# Binding an edge of 2,5-diketo-D-gluconic acid reductase A

How can one small protein complement a strand's polar backbone, a helix's greasy side chains and the charges around them? That is the problem at this site on 2,5-diketo-D-gluconic acid reductase A from Actinomycetes, the target of an 80-residue minibinder.

Target sequence: MTHNQPGKEGTWHVLEEFAKDGRARSIGVSNFQPPHLERLLKESDTVPSVNQIEVHPYFTNEEVRAYGREHGIATEAWSPIAKGRVLDDPVVTRIADAVGRFPAQVVLRWHIQRGDIVFPKSVSPERVRSNFELFDFELTDSDMEAISALDRGEPGRTGPNPDTFDRIPS

Starting binder: GPRDEFHYRVAPPDAAPAALRPPPPRPDDPGPYFFFVFRGADGRQILLDMPVRPEPLSEEARRELNRVLREFGLRPLRPR

Computed backbone of the complex, before any changes:
């Protein structure tokens, strides 16, 4: 059980007001762990649409992802290609060669097929839309399993573990 | 400099909610964050993001948030 809980009294009250009166069309969160999500679900009439957390083949973050899925909360992956660290992985490159795509496309397709929301990084919106053909090929179940098996647990994180957030800077 | 207490962006009326998305967390400000999508009176959509913090919004930030809400025909925050 984490002891690092976000927003007990401060800006949490803004969330409570927007959630309770229905003026927000949707509510999302980022870096919420299961205890934080549990509190939100208890104190709100609205289930958040999304929890934005670190997810990629080296850190599948399945504990938080599975909790969200169980409660109808979509996962949006940040660092979806592990800042490029997964692109040279032999499993990824072999699958990429077999399907005729770049490694980044393979990893992003893996996210899509498992139900993650992803948006590739780009300095140009036009380049994002034109350079990531992700819906004209499919990974096999065997490919999906092989990529998911790359999970390293906590050592695979590229960013900080949210359980280490003691307090949020003012 | 002073830390921003919320940000917002505006999108057209027909933008899908998934297309109006907050940026990924930065290493120097990882969150956690709340995100809200509103539909204003003219149909435009507003994405608002706010760090989760133990302090309430400052009076200045509260006034600015209420100004933004009113500009789009939305009810302001209740007085505390």
């Amino acid at each position: 059980m984490t002891h690092n809980q976000p927003g007990k009294e401060g800006t949490w009250h803004v969330l409570e007001e927007f959630a309770k009166d229905g003026r927000a069309r949707s509510i999302g969160v980022s870096n919420f762990q299961p205890p934080h999500l549990e509190r939100l679900l208890k104190e709100s009439d609205t289930v958040p649409s999304v929890n934005q957390i670190e997810v990629h083949p080296y850190f599948t973050n399945e504990e938080v992802r599975a909790y969200g899925r169980e409660h109808g909360i979509a996962t949006e992956a940040w660092s979806p290609i592990a800042k490029g660290r997964v692109l040279d992985d032999p499993v990824v490159t072999r699958i990429a060669d077999a399907v005729g795509r770049f490694p980044a496309q393979v990893v992003l397709r893996w996210h899509i097929q498992r139900g993650d929301i992803v948006f590739p990084k780009s300095v140009s919106p036009e380049r994002v839309r034109s350079n990531f053909e992700l819906f004209d090929f499919e990974l096999t179940d065997s490919d999906m399993e092989a990529i998911s098996a790359l999970d390293r647990g906590e050592p695979g994180r590229t960013g900080p573990n949210p359980d280490t957030f003691d307090r949020i800077p003012s | 400099g002073p830390r921003d207490e919320f940000h917002y962006r505006v999108a057209p009326p027909d933008a899908a909610p998934a297309a109006l998305r907050p940026p990924p967390p930065r290493p120097d400000d990882p969150g956690p964050y709340f995100f809200f999508v509103f539909r204003g009176a003219d149909g435009r959509q507003i994405l608002l993001d706010m760090p989760v913090r133990p302090e309430p919004l400052s009076e200045e930030a509260r006034r600015e948030l209420n100004r933004v809400l009113r500009e789009f025909g939305l009810r302001p925050l209740r007085p505390r």

Nothing here is measured in a lab: structures and outcomes alike are computed. Each round is compared with the baseline, the best design so far, and its edits carry forward only where stated. Residues are the binder's unless assigned to the target.

## The pairing strand and flanking loops

Q: Round 1 puts proline in place of Ala16, tryptophan in place of Phe35 and leucine in place of Phe72. Is predicted binding worse than the baseline's?

A: No, it is comparable. On the strand that pairs with the target, Trp35 keeps the backbone hydrogen bond to target Gly28 and adds bonds to target Val29 and Ser30, suggesting room for a larger ring. Positions 16 and 72 make no lasting contact.

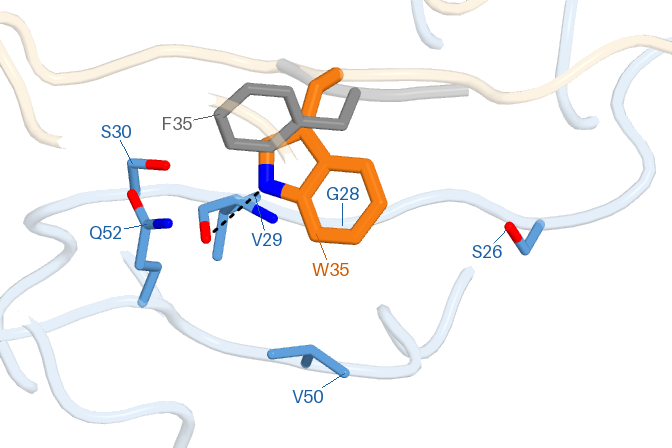
Tryptophan (new, orange) in place of Phe35 (old, gray), with target Gly28, Val29 and Ser30 (blue). These views use one predicted model apiece and draw its polar contacts as dashes; the text counts only contacts that most of the models share.

Q: Are round 2's proline in place of Arg21, leucine in place of Val37 and tyrosine in place of Pro76 tolerated without loss of affinity?

A: No, predicted affinity falls sharply. Loop position 21 loses its salt bridge to target Glu76, and position 76 its backbone bond to target Arg23. Leu37 stays paired and adds contact with target Ser26. No single cause is isolated.

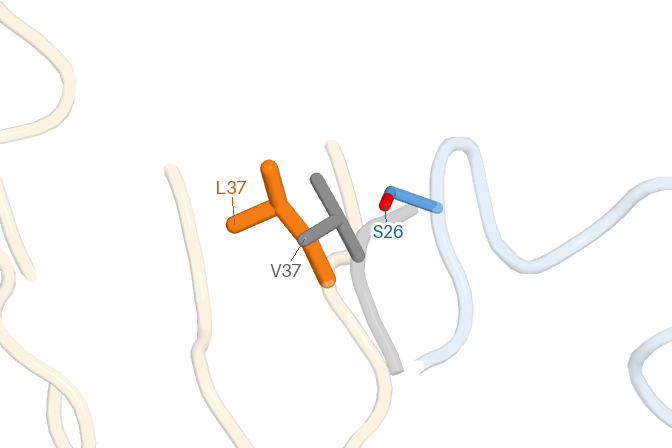
Leucine in place of Val37, with target Ser26.

Q: Round 3 has glutamate in place of Phe34, isoleucine in place of Leu77 and tyrosine in place of Arg80. Is binding stronger or weaker?

A: Weaker, in the prediction. Glu34 loses target Phe32 and brings charge against target Trp12 and Leu15, probably a poor match for these nonpolar groups. Ile77 loses target Val14, while Tyr80 gains target Gly10 and His13.

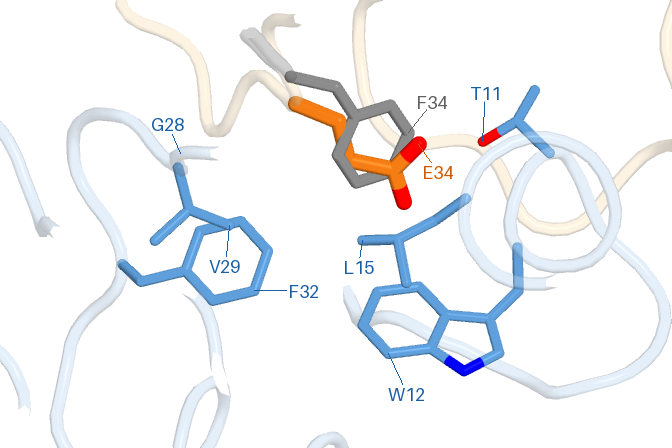
Glutamate in place of Phe34, with target Trp12, Leu15 and Phe32.

Q: Would round 4's methionine in place of Arg3, glycine in place of Pro32 and tyrosine in place of Met50 hurt binding?

A: Yes, they are predicted to hurt. Pro32 rests against target Phe32, Phe165 and Ile168; glycine gives up that packing and may loosen the loop. Tyr50 adds a hydrogen bond to target Leu15, and position 3 stays clear.

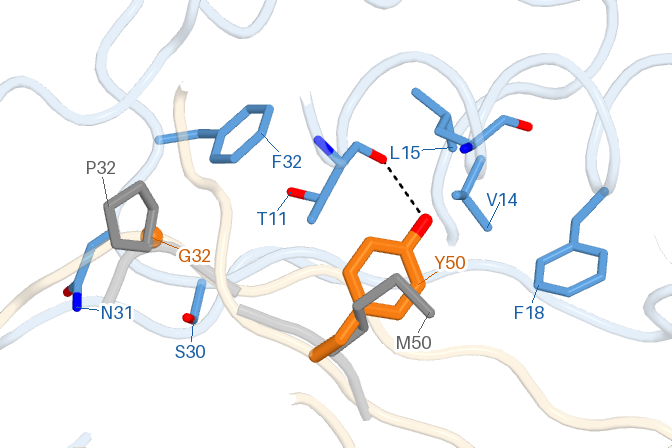
Glycine in place of Pro32 and tyrosine in place of Met50, with target Val14, Leu15 and Phe32.

Q: With tyrosine in place of Arg3, serine in place of Glu55 and aspartate in place of Pro56, would round 5 bind less well?

A: Yes, less well by prediction. Ser55 trades contact with target Ser170 for a hydrogen bond to target Thr11, while Tyr3 and Asp56 only graze the target. These loop contacts do not explain the loss.

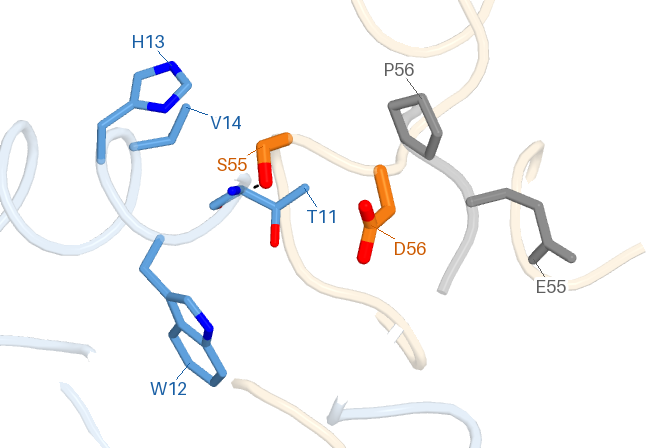
Serine in place of Glu55 and aspartate in place of Pro56, with target Thr11 and Trp12, the old binder overlaid on the new pose.

Q: Is round 6, with serine in place of Phe35, isoleucine in place of Val52 and tryptophan in place of Leu69, worse at binding?

A: Yes, it is predicted to be far worse. Ser35 stays paired but no longer covers target Val29 and Ser30, a plausible cost of removing the ring. Ile52 exchanges target Pro6 and Ile168 for target Trp12 and Arg167; Trp69 still meets target Phe18.

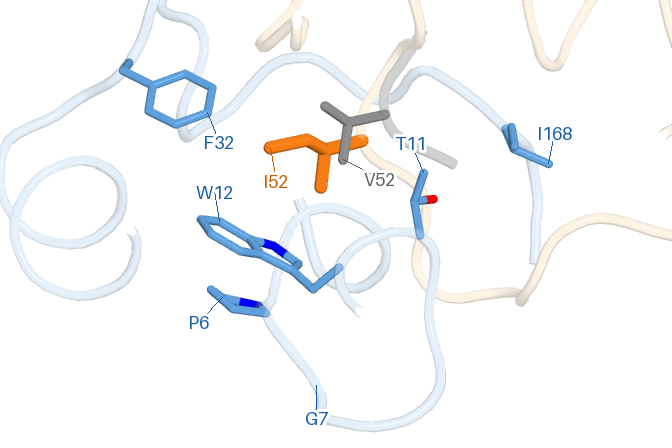
Isoleucine in place of Val52, with target Pro6, Trp12, Phe32 and Ile168.

## Charged neighbors of the strand

Q: Are round 7's glutamate in place of Arg21, histidine in place of Tyr33 and phenylalanine in place of Glu55 tolerated?

A: Yes, with predicted affinity about unchanged. Glu21 still touches target Phe119 but faces the like charge of target Glu76, so the salt bridge appears dispensable. His33 keeps its backbone pairing, and Phe55 merely brushes the target.

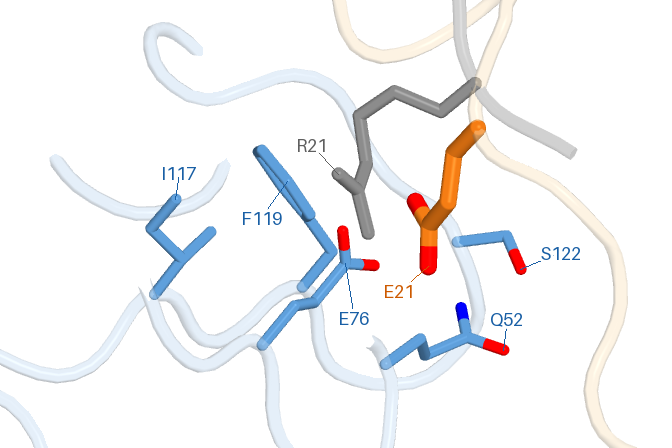
Glutamate in place of Arg21, with target Glu76 and Phe119.

Q: Round 8 has leucine in place of Val37, isoleucine in place of Glu55 and leucine in place of Arg75. Stronger or weaker?

A: Neither; computed binding is about equal. Leu37 retains backbone bonds to target Arg25 and Ser26, and Leu75 to target Arg23; such bonds may care little about the side chain. Ile55 loses target Ser170. Leu37 now looks an unlikely cause of round 2's drop.

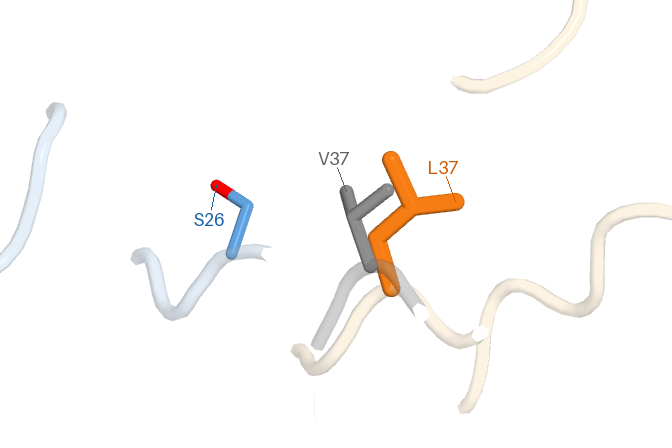
Leucine in place of Val37, beside target Ser26.

Q: Would round 9's glutamate in place of Pro25, tyrosine in place of Phe38 and lysine in place of Arg75 hurt binding?

A: Yes, that is the prediction, despite Glu25's new salt bridge to target Lys121. Tyr38 keeps the old ring's partners, though its hydroxyl may be costly to bury. Lys75 loses the bond to target Arg23, and unedited Phe34 loses target Trp12 and Phe32.

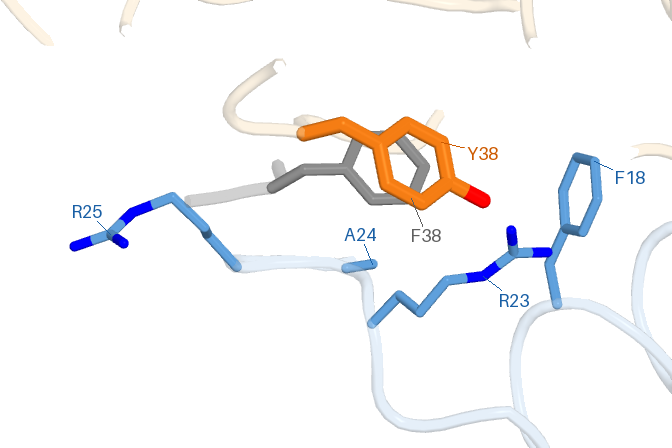
Tyrosine in place of Phe38, with target Phe18, Arg23 and Ala24.

Q: With lysine in place of Tyr33, aspartate in place of Pro54 and isoleucine in place of Leu74, would round 10 bind less well?

A: No, it is predicted to bind better, and all three edits enter the baseline. Loop residue Asp54 keeps its backbone bond to target Gly10 and adds a salt bridge to target Arg39, while Ile74 reaches target Arg23. Either gain could help. Lys33 remains paired with target Ser30.

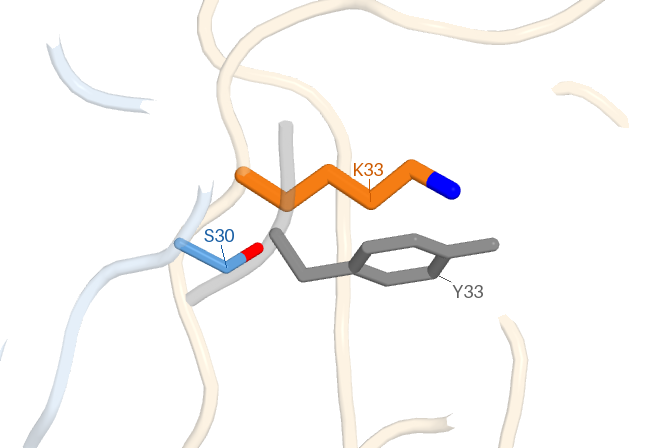
Lysine in place of Tyr33, with target Ser30.

## The nonpolar face and its surroundings

Q: Is round 11, with lysine in place of Gln45, tyrosine in place of Leu48 and alanine in place of Leu69, worse at binding?

A: Yes, modelled binding is worse. Lys45 drops a hydrogen bond to target Arg25. On the binder's helix, Ala69 seems too short to reach target Phe18 as leucine does, although Tyr48 still touches that ring.

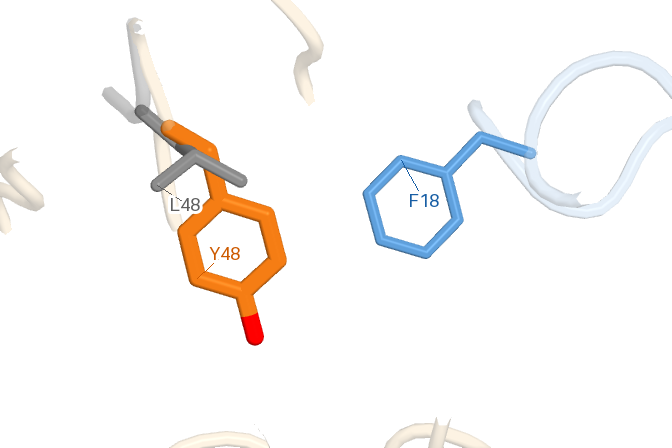
Tyrosine in place of Leu48, with target Phe18.

Q: Are round 12's glutamate in place of Phe35, tyrosine in place of Val37 and leucine in place of Phe38 tolerated?

A: No, predicted affinity drops. Strand pairing survives, Tyr37 adds packing against target Ser26, and Leu38 keeps its neighbors. Glu35 hydrogen-bonds to target Ser30, but a carboxylate probably covers target Gly28 and Val29 less favorably than a ring.

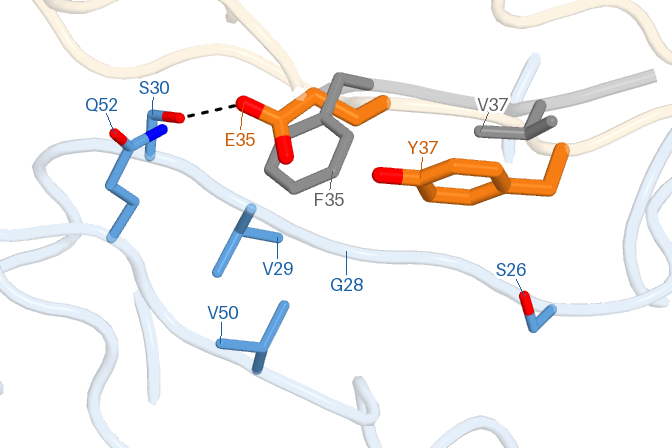
Glutamate in place of Phe35 and tyrosine in place of Val37, with target Ser26, Gly28, Val29 and Ser30.

Q: Round 13 has proline in place of Arg21, tyrosine in place of Lys33 and leucine in place of Phe34. Stronger or weaker?

A: Much weaker, by prediction. The smaller Leu34 loses target Trp12, while the restored Tyr33 stays paired. Pro21 loses both the salt bridge and target Phe119; given round 7, lost packing or altered loop shape is likelier to matter than charge.

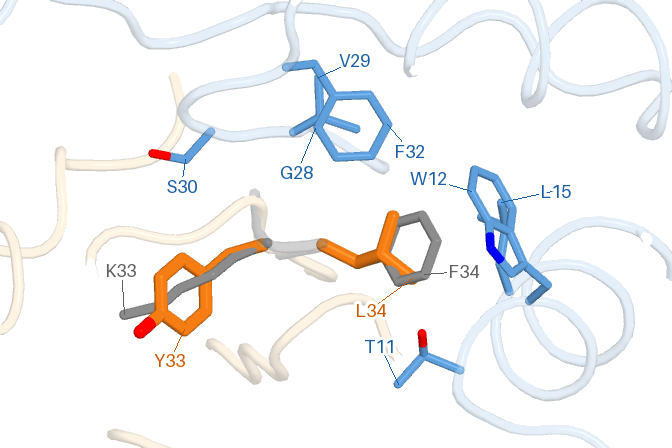
Leucine in place of Phe34 and tyrosine in place of Lys33, with target Trp12, Leu15, Ser30 and Phe32.

Q: Would round 14's alanine in place of Pro2, isoleucine in place of Asp49 and arginine in place of Glu71 hurt binding?

A: No, they are predicted to help, and all three join the baseline. None touches the target steadily before or after, so contacts offer no explanation. Isoleucine suits strands and might stabilize the one holding position 49.

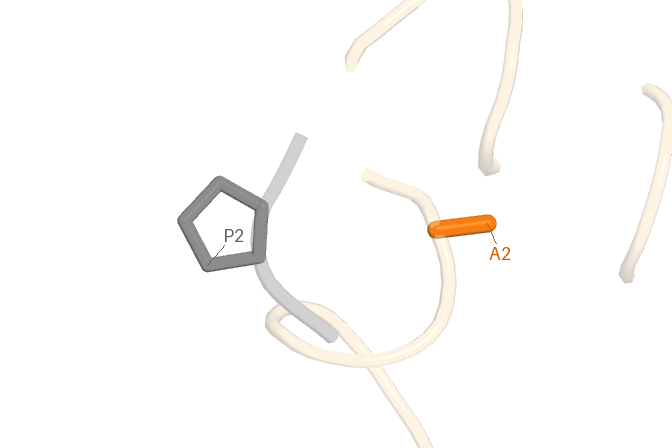
Alanine in place of Pro2, the old binder overlaid on the new pose, with no target residue near enough to draw.

## The long loop and the strand

Q: With isoleucine in place of Pro25, serine in place of Phe35 and threonine in place of Arg53, would round 15 bind less well?

A: Yes, it is expected to. Ser35 again gives up packing against target Val29 and Ser30, a likely contributor. Ile25 swaps target Pro160 for target Asn31, and Thr53 preserves the backbone bonds to target Thr11.

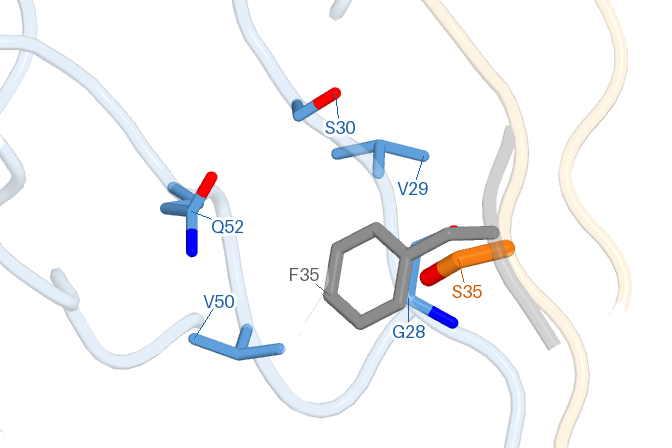
Serine in place of Phe35, with target Gly28, Val29 and Ser30.

Q: Is round 16, with lysine in place of Pro24, glutamine in place of Arg39 and leucine in place of Ile74, worse at binding?

A: Yes, computed binding is worse. Lys24 still meets target Trp78 but may be repelled by target Lys83. Gln39 removes a like-charge pairing with target Arg25, while Leu74 loses a faint contact with target Arg23.

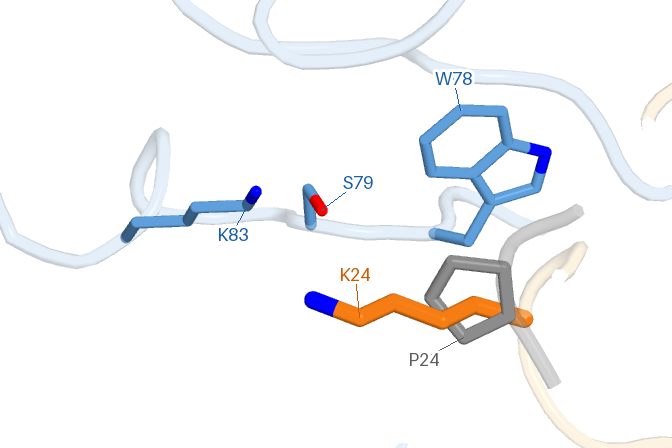
Lysine in place of Pro24, with target Trp78, Ser79 and Lys83.

Q: Are round 17's histidine in place of Arg21, tyrosine in place of Phe38 and valine in place of Pro56 tolerated?

A: No, predicted affinity falls steeply. His21 replaces the salt bridge to target Glu76 with a hydrogen bond, and Tyr38 and Val56 keep their partners. Unedited Asp54 loses its bridge to target Arg39, and Phe34 and Phe35 shed some packing, which may explain part of the fall.

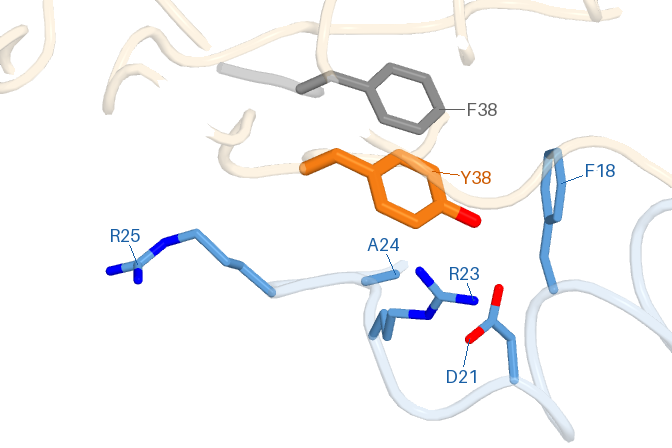
Tyrosine in place of Phe38, with target Phe18, Asp21, Arg23 and Ala24.

## The whole interface

The best design is round 14's, predicted to bind far better than the start. It carries Ala2, Lys33, Ile49, Asp54, Arg71 and Ile74.

Final binder: GARDEFHYRVAPPDAAPAALRPPPPRPDDPGPKFFFVFRGADGRQILLIMPVRDEPLSEEARRELNRVLRRFGIRPLRPR

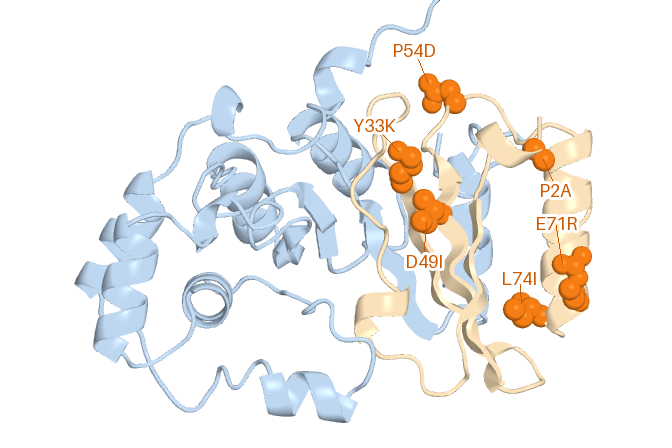
The final complex, target pale blue and binder pale orange, with side chains that differ from the start as orange spheres.

Because edits come in groups, each position's preference is an inference. The predictions favor a strand whose positions 33, 35 and 37 pair with the target's backbone, with some side-chain freedom at 33 and 37. They favor Phe34 against target Trp12, Leu15 and Phe32, and an aromatic ring at 35. Nonpolar Phe36, Phe38, Leu48, Leu69 and Leu77 surround target Phe18.

In the loops, they favor prolines at 24, 25 and 32, aspartate at 54 near target Arg39, and isoleucine at 74. Position 21 accepts arginine or glutamate. They disfavor proline or histidine at 21, lysine at 24, glycine at 32, smaller or charged side chains at 34 and 35, tyrosine at 38 and alanine at 69.